# Fitting a nanobody to an acidic, partly greasy helical surface

How does a binder cover oily side chains that sit right beside charged ones? Burying hydrophobic surface is favorable, but stripping water from a carboxylate is costly unless a polar partner takes its place. This is the problem posed by our target, a four helix bundle protein from Saprospirales.

The target sequence: MNPDSIERLKNRFKIWAVETIKFARNLPRDEEYMILRKQMIRSASGGAANYRAACRSKSDRDFINKLKIVEEEIDETMFWIEMIDMLRDEERYKNESVYREANELLSITIASIITTRKRLARLPS

The starting binder, a nanobody: EVQLVESGGGLVQAGGSLRLSCAASGSIANAKFVGWYRQAPGKQRVVVASILDGGTAIYSNSVKGRFTISRDNAKNTVYLQMNSLKPEDTAVYYCWLYRKASGSYWGQGTQVTVSS

Predicted structure:
């Protein structure tokens, strides 16, 4: 990925984390939602921070390991949103733009892992 | 890999009680989530009760005050005590566990039928 694409994707993760924090702030004030708010903020912020760390990786193997952490943080954020929907028997939170963006960033992260693994498999021996 | 096996379902009269058990083949101590879904025929799955890491229990509004979730980490077992059962509680009940890095695991389900 070229340097401009890397910077755009770093910003995209950062914007997604900020929008997820804003989404979490607008959840109902009931105790169960406040607990889930904390979990979502932690996982979304972790996703963005770990993607930034992945971009400074020392090797393709290090890059893959860091991207696996990003994948976990995105998946966890999506899990909390899904749990909110299932707890209230509502689908409105799944349709929020932060859930859709998370799903896109997850796909990009998985694709990057696959591409990097293919590059490692082609190393001269 | 964790396997989950539910038990304790059955037929009960309205107003009655049942206790569901979910035995896990591995440790549940570090799960981000352990809990119970239910799915009635033609309906989507809904969470009825859960325990998060840190020990906080969360209940859906439809079961608050009637259902109690608990767990025994030494036995790797999750329980759902269901009191004051209503016909609308009729569903297949699934145990669910979510682990960071491993994802979700769930069992085969146990049928609960509440007759009026």
């Amino acid at each position: 990925m070229n340097p401009d694409s890397i910077e755009r994707l770093k910003n995209r993760f950062k914007i997604w984390a900020v929008e997820t924090i804003k989404f979490a702030r607008n959840l109902p004030r009931d105790e169960e939602y406040m607990i889930l708010r904390k979990q979502m903020i932690r996982s979304a912020s972790g996703g963005a921070a770990n993607y930034r760390a992945a971009c400074r990786s020392k090797s393709d193997r290090d890059f893959i390991n860091k991207l696996k952490i990003v994948e976990e943080e995105i998946d966890e954020t999506m899990f909390w949103i899904e749990m909110i929907d299932m707890l209230r028997d509502e689908e409105r939170y799944k349709n929020e733009s932060v859930y859709r963006e998370a799903n896109e960033l997850l796909s990009i992260t998985i694709a990057s892992i696959i591409t990097t693994r293919k590059r490692l498999a082609r190393l001269p021996s | 890999e964790v396997q989950l096996v539910e038990s304790g379902g059955g037929l009960v009269q309205a107003g009655g009680s049942l206790r569901l058990s979910c035995a896990a083949s591995g440790s549940i101590a570090n799960a981000k989530f352990v809990g119970w879904y239910r799915q009635a025929p033609g309906k989507q799955r809904v969470v009825v009760a859960s325990i998060l890491d840190g020990g906080t229990a969360i209940y859906s509004n439809s079961v608050k005050g009637r259902f109690t979730i608990s767990r025994d980490n030494a036995k790797n077992t999750v329980y759902l005590q269901m009191n004051s059962l209503k016909p609308e509680d009729t569903a297949v009940y699934y145990c669910w566990l979510y682990r960071k890095a491993s994802g979700s695991y769930w069992g085969q389900g146990t049928q609960v039928t509440v007759s009026s």

Residues are numbered sequentially along each chain, not by an antibody scheme. Nothing here is measured: every structure is a prediction, and every effect on binding is a computational judgment of the modelled interface.

On the target, Glu72, Glu73, Asp75 and Glu76 form an acidic stretch beside hydrophobic Phe79, Trp80, Met83, Met86 and Leu87. The nanobody meets this surface with its framework and its three binding loops, CDR1 to CDR3. Each variant is compared with the reference, the best design so far.

## The loops around the aromatic patch

The first variant pairs F33V in CDR1 with G54D in CDR2. The binder's Phe33 rests on the target's Phe79 and Met83, while Gly54 has no lasting contact. In the model, does the pair tighten or loosen the complex?

It tightens it, and this variant becomes the reference. Val33 lies against Phe79 and Trp80, and Asp54 finds no steady partner. The binder's Lys32 and Leu52 now reach the target's Gln39, and Lys32 also meets Trp80. A smaller residue at 33 may let the loops settle closer, but neither substitution can be credited alone.

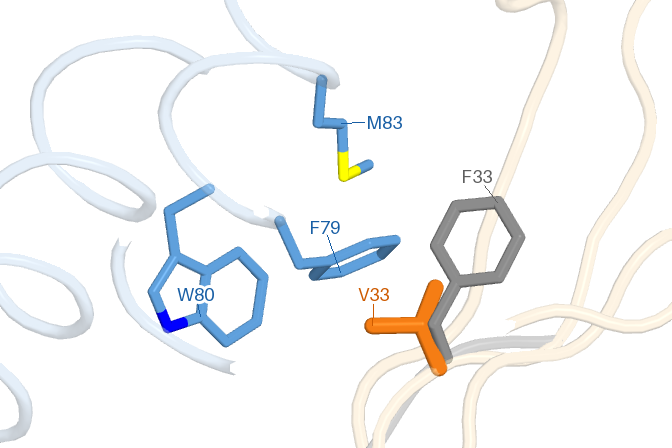
F33V is shown near the target's Phe79, Trp80 and Met83, with the old side chain gray, the new one orange and target residues blue. Here and below, any dashes link polar atoms that lie close in one sampled model; a bond that most other predictions lack is treated as absent in the text.

The binder's Tyr98, in CDR3, hydrogen-bonds to the target's Asp75 and the backbone of Glu76, and leans on Glu76 and Phe79. Would you expect Y98R to help engagement?

No, it should hinder it severely. The model cannot place this variant with confidence. Arginine suits acids in general, but probably cannot reproduce the tyrosine's combination of ring and hydroxyl.

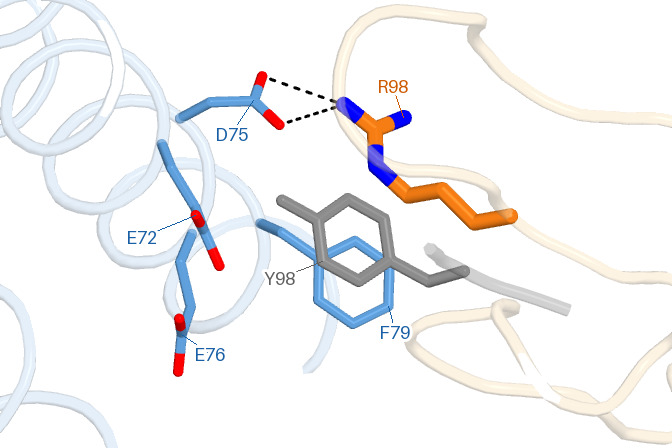
Y98R is shown with the target's Glu72, Asp75, Glu76 and Phe79.

Tyr59, in the binder's CDR2, only grazes the target's Glu32. True or false: Y59S would cost some binding.

True, predicted binding drops. Ser59 still grazes Glu32, but the binder's Val47 loses its backbone hydrogen bond to the target's Met86, and its Ile58 leaves Leu87. The tyrosine may brace this part of the nanobody.

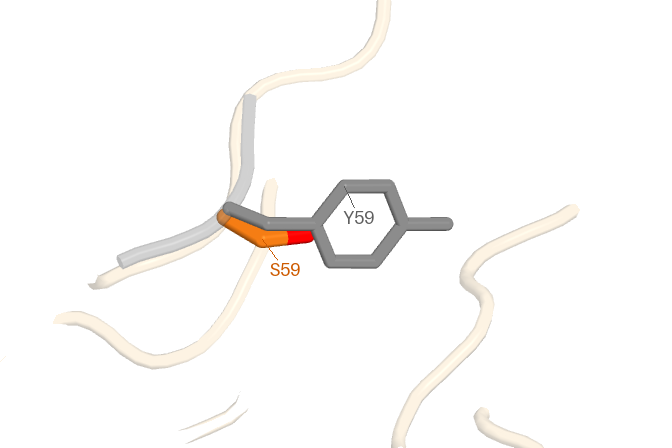
Y59S is shown with no target residue close enough to draw.

Y98K replaces the binder tyrosine that bonds to Asp75 and Glu76 and covers Phe79. Does lysine tighten or loosen the modelled complex?

It loosens it greatly, leaving no reliable binding arrangement. A flexible, charged chain seems a poor stand-in for a ring against Phe79.

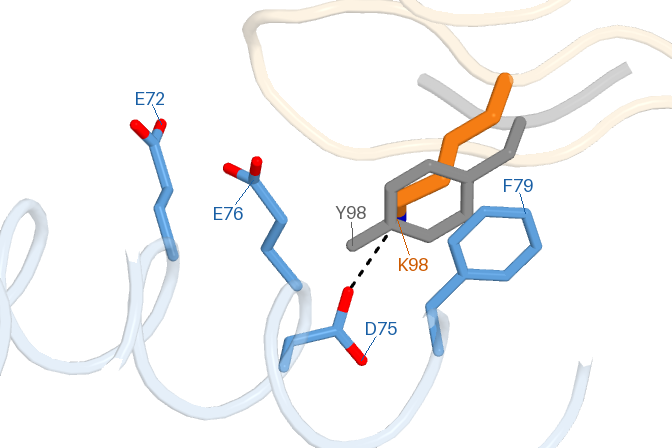
Y98K is shown with the target's Glu72, Asp75, Glu76 and Phe79.

The next variant combines L52W and D54N in CDR2. The binder's Leu52 nestles against the target's Gln39 and Trp80, while Asp54 has no regular partner. Should the pair help engagement?

No, it is predicted to hinder it badly, and the binder's position becomes uncertain. Tryptophan may be too bulky for the leucine's place, though its effect cannot be separated from that of D54N.

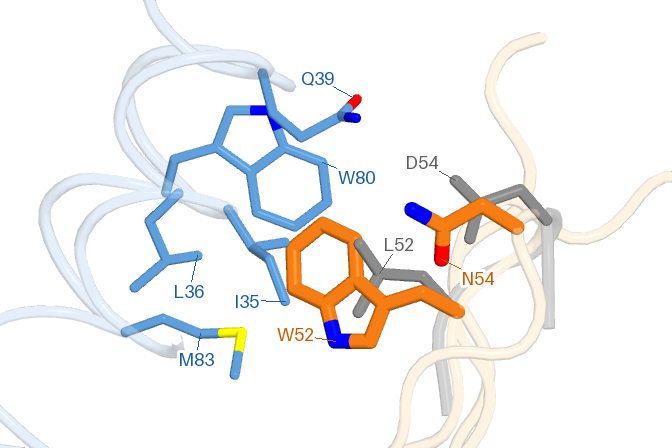
L52W and D54N are shown with the target's Ile35, Leu36, Gln39, Trp80 and Met83.

Ala57, also in CDR2, makes no sustained contact with the target. True or false: A57L would cost binding.

False, it gains predicted binding, and A57L joins the reference. Leu57 just brushes the target's Ile35. Meanwhile the binder's Lys32 loses its hydrogen bond to Gln39, and its Ile58 parts from Glu32 and Leu87, so the contacts do not explain the gain.

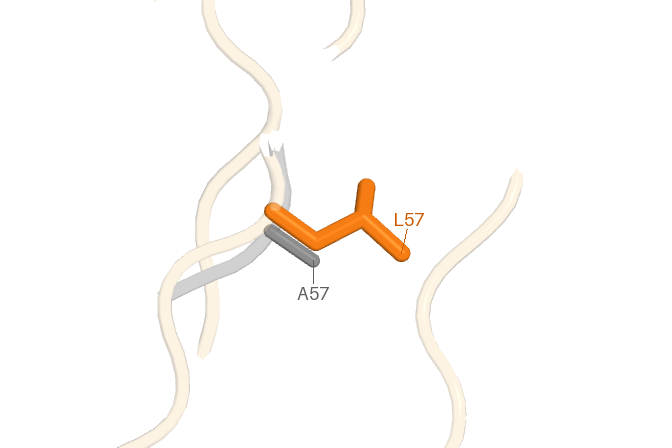
A57L is shown without target residues, as none is near enough to draw.

## The acidic stretch and its neighbors

In this reference, the binder's Tyr98 still bonds to Asp75 and the Glu76 backbone while resting on Phe79. Does Y98H tighten or loosen the modelled complex?

It loosens it sharply. His98 keeps the contact with Phe79 but makes neither hydrogen bond. A ring alone appears insufficient, and histidine is probably too short to reach the polar partners.

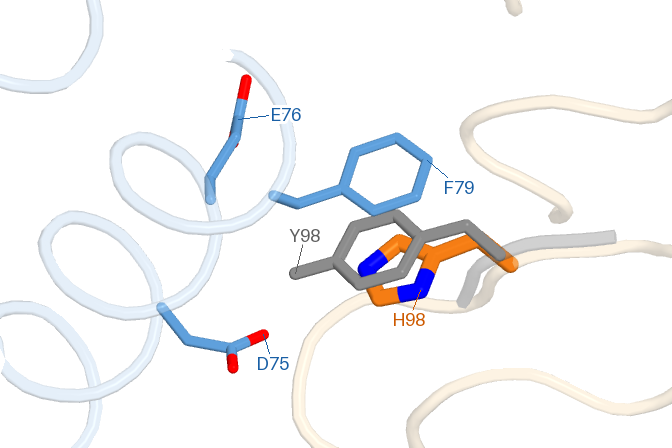
Y98H is shown with the target's Asp75, Glu76 and Phe79.

The binder's Lys32, in CDR1, forms a salt bridge with the target's Glu76 and lies along Trp80, though it sits near the like charge of Arg42. Would you expect K32H to help?

No, it should hinder engagement greatly. His32 still touches Trp80 and hydrogen-bonds to Glu76, but the salt bridge is gone. Histidine is mostly uncharged at neutral pH, so the ion pair seems worth more than any relief from Arg42.

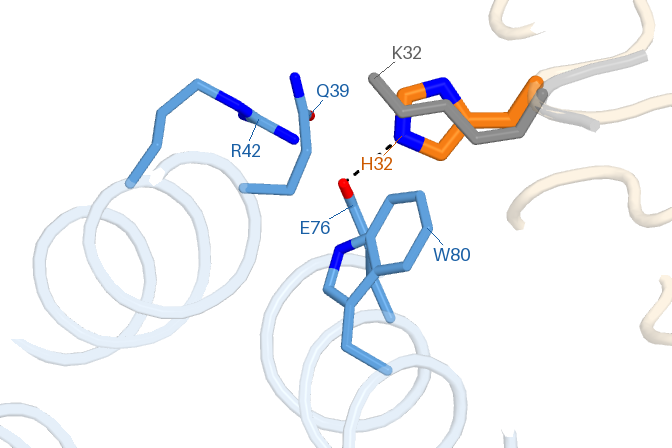
K32H is shown with the target's Gln39, Arg42, Glu76 and Trp80.

Y98W puts a larger ring where the binder's tyrosine meets Asp75, Glu76 and Phe79. True or false: this would cost binding.

True, and the predicted loss is large. Trp98 presses on Glu76 and Phe79 without the hydrogen bonds. Farther off, the binder's Val47 loses its hold on Met83 and Met86, backbone bond included, which suggests that the extra bulk shifts the whole nanobody.

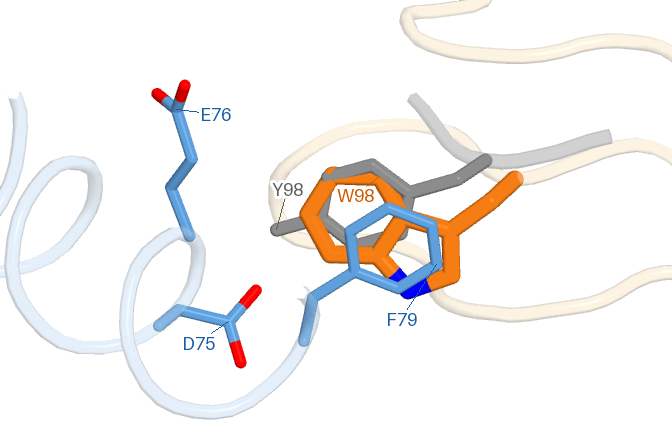
Y98W is shown with the target's Asp75, Glu76 and Phe79.

L52R changes only the binder leucine that sits against Gln39 and Trp80. In the model, does it tighten or loosen the complex?

It loosens it drastically, and no trustworthy placement emerges. Arginine would bring a long, charged side chain to a partly hydrophobic spot near the target's Arg42. Taken with the tryptophan variant, this suggests a preference for something compact and nonpolar.

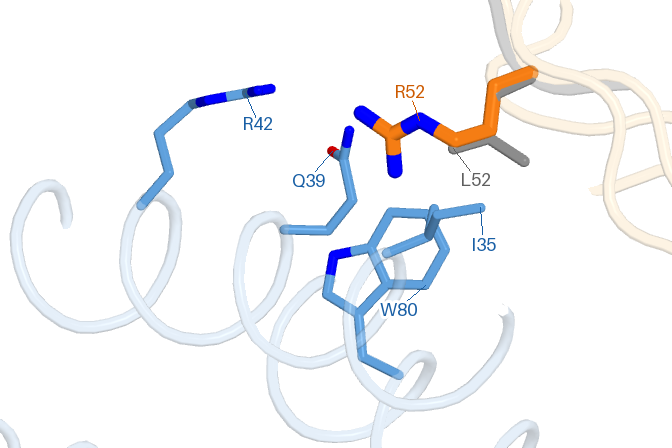
L52R, laid onto the earlier design's pose, is shown with the target's Ile35, Gln39, Arg42 and Trp80.

Lys100, in the binder's CDR3, makes a salt bridge with the target's Glu76. Would you expect K100R to help engagement?

No, predicted engagement is about the same, and the reference keeps lysine. Arg100 forms salt bridges with Glu72, Glu73 and Glu76. Added ion pairs at an exposed edge may gain little because water competes for them.

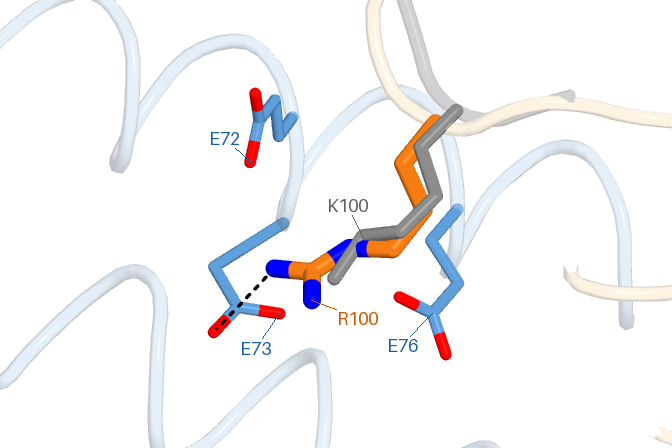
K100R is shown with the target's Glu72, Glu73 and Glu76.

Next door, the binder's Ala101 touches the target's Glu72. True or false: A101V would cost binding.

False, predicted binding is retained, though without a gain, so alanine stays. Val101 contacts Glu71 and Glu72, and its backbone hydrogen-bonds to Asp75. There seems to be room here, but little reward for nonpolar bulk among acids.

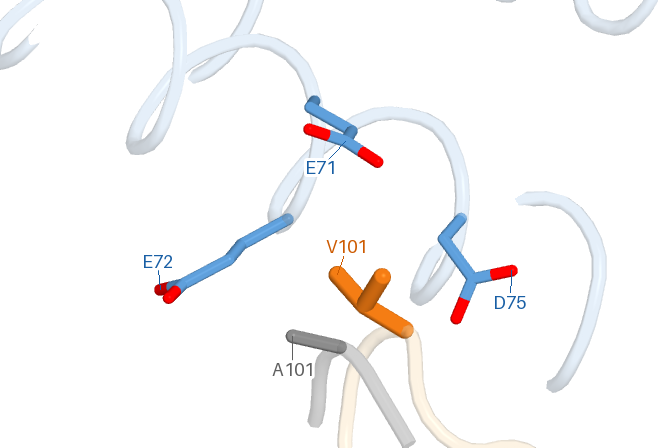
A101V is shown with the target's Glu71, Glu72 and Asp75.

Y98Q and K100Y together replace the binder tyrosine at Asp75, Glu76 and Phe79 and the lysine paired with Glu76. Do they tighten or loosen the modelled complex?

They loosen it severely, and the model settles on no dependable arrangement. Both the ring at 98 and the charge at 100 are gone, and this variant cannot apportion the loss between them.

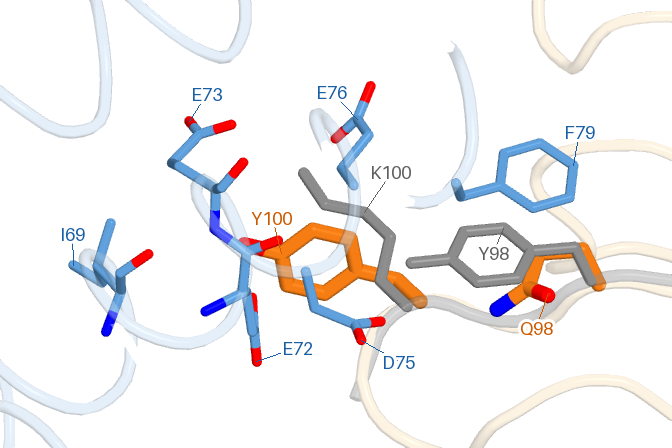
Y98Q and K100Y, laid onto the earlier design's pose, are shown with the target's Ile69, Glu72, Glu73, Asp75, Glu76 and Phe79.

K32Y replaces the binder lysine that pairs with Glu76 and runs past Trp80 and Arg42. Should it help engagement?

No, it is predicted to do great harm. Tyr32 hydrogen-bonds to Gln39, Arg42 and Glu76 and still touches Trp80, but the binder's Tyr98 loses its bond to the Glu76 backbone. As with histidine, neutral hydrogen bonds apparently cannot replace the salt bridge.

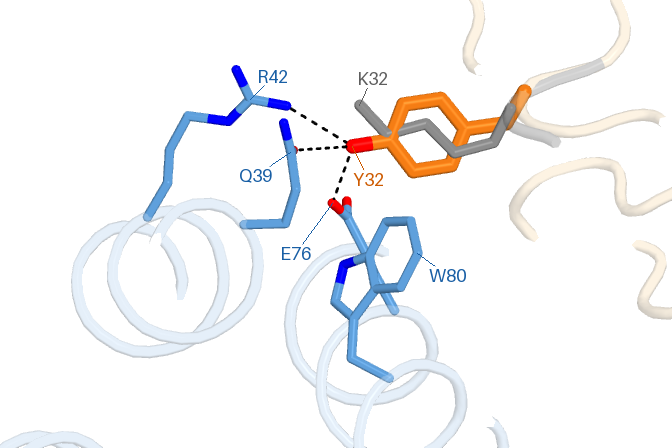
K32Y is shown with the target's Gln39, Arg42, Glu76 and Trp80.

## From the hydrophobic center to the rim

Trp96, at the base of the binder's CDR3, lies against the target's Phe79 and Met83. True or false: W96Y would cost binding.

False, the model predicts a gain, and W96Y enters the reference. Tyr96 only skims Phe79. A smaller ring might ease crowding, but the contacts themselves offer no explanation.

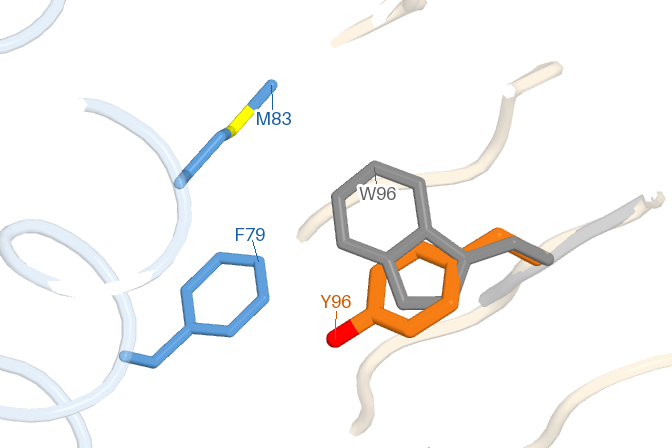
W96Y is shown with the target's Phe79 and Met83.

With Tyr96 in place, the binder's Tyr98 keeps its bonds to Asp75 and the Glu76 backbone and its contact with Phe79. Does Y98R tighten or loosen this modelled complex?

It loosens it greatly again. This time Arg98 forms a salt bridge with Asp75 and touches Phe79, but the bond to the Glu76 backbone is missing. The binder's Lys100 also loses Glu76, and its Ala101 leaves Glu72. The new ion pair seems to come at the expense of the loop's fit.

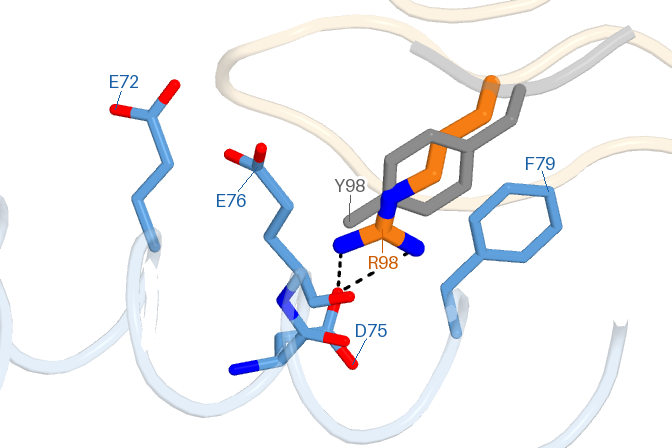
Y98R is shown in the updated reference with the target's Glu72, Asp75, Glu76 and Phe79.

Ser50, in the binder's CDR2, lies just within reach of the target's Met83. Would you expect S50N to help?

No, it should hinder engagement heavily. Asn50 is likewise only in faint contact with Met83. The binder's Val33 gains Met83 and its Gln44 bonds to Asp89, while its Val47 loses Met83 and its Ala101 loses Glu72. A larger polar group may fit poorly beside the methionine, though these shifts do not clearly account for so large a loss.

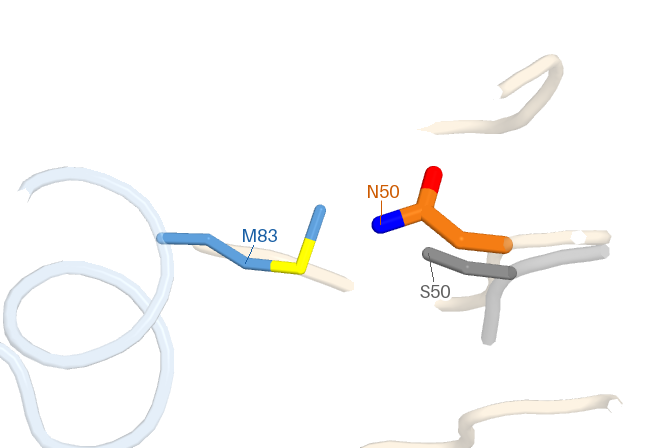
S50N is shown with the target's Met83.

The binder's Lys100 now rests on Glu72 and forms salt bridges with Glu73 and Glu76. True or false: K100Y alone would cost binding.

True, predicted binding falls. Tyr100 hydrogen-bonds to Glu71 and lies against Glu72 and Asp75, but the salt bridges vanish and the binder's Ala101 loses Glu72. Since arginine is tolerated here, positive charge is probably what counts.

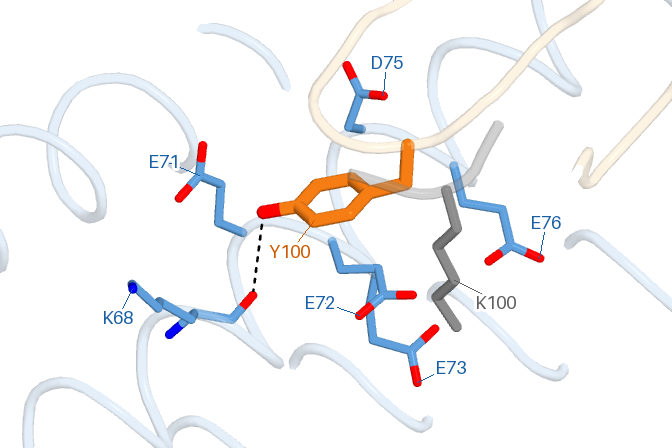
K100Y is shown with the target's Lys68, Glu71, Glu72, Glu73, Asp75 and Glu76.

## The whole interface

The best design carries F33V, G54D, A57L and W96Y. It is predicted to bind far better than the starting nanobody, and its interface is modelled with confidence.

Its sequence: EVQLVESGGGLVQAGGSLRLSCAASGSIANAKVVGWYRQAPGKQRVVVASILDDGTLIYSNSVKGRFTISRDNAKNTVYLQMNSLKPEDTAVYYCYLYRKASGSYWGQGTQVTVSS

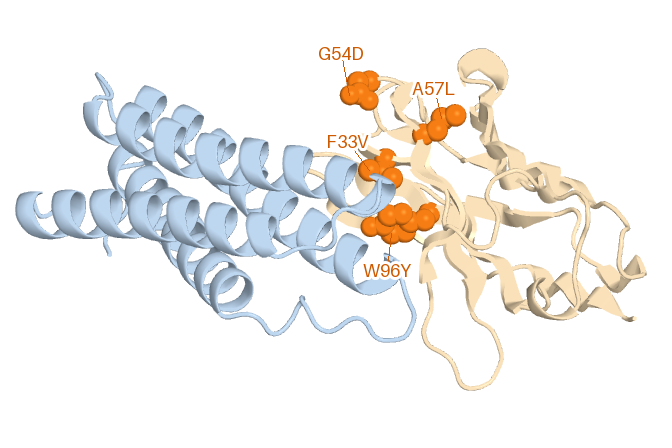
The final complex shows the target in pale blue and the binder in pale orange, with side chains that differ from the start as orange spheres.

So what does this target want? Along its acidic stretch, the predictions favor tyrosine at binder position 98, which covers Phe79 while bonding to Asp75 and the Glu76 backbone. They favor positive charge on either side: lysine at 32, paired with Glu76, and lysine or arginine at 100.

Over the hydrophobic patch they favor moderate size, with Leu52 against Trp80, tyrosine over tryptophan at 96, and Val33, tested only alongside Asp54. The binder's framework completes the modelled interface, with Val47 on the target's Met83, Met86 and Leu87, and Lys43 and Gln44 at Asp89. Leu57, Tyr59 and a small Ser50 are also preferred, although they scarcely touch the target.

The predictions argue against replacing Tyr98, even with a charge that complements the acids, against neutral rings at 32 or 100, and against large or charged side chains at 52. On this surface, they favor keeping well-placed polar pairs over simply adding contacts.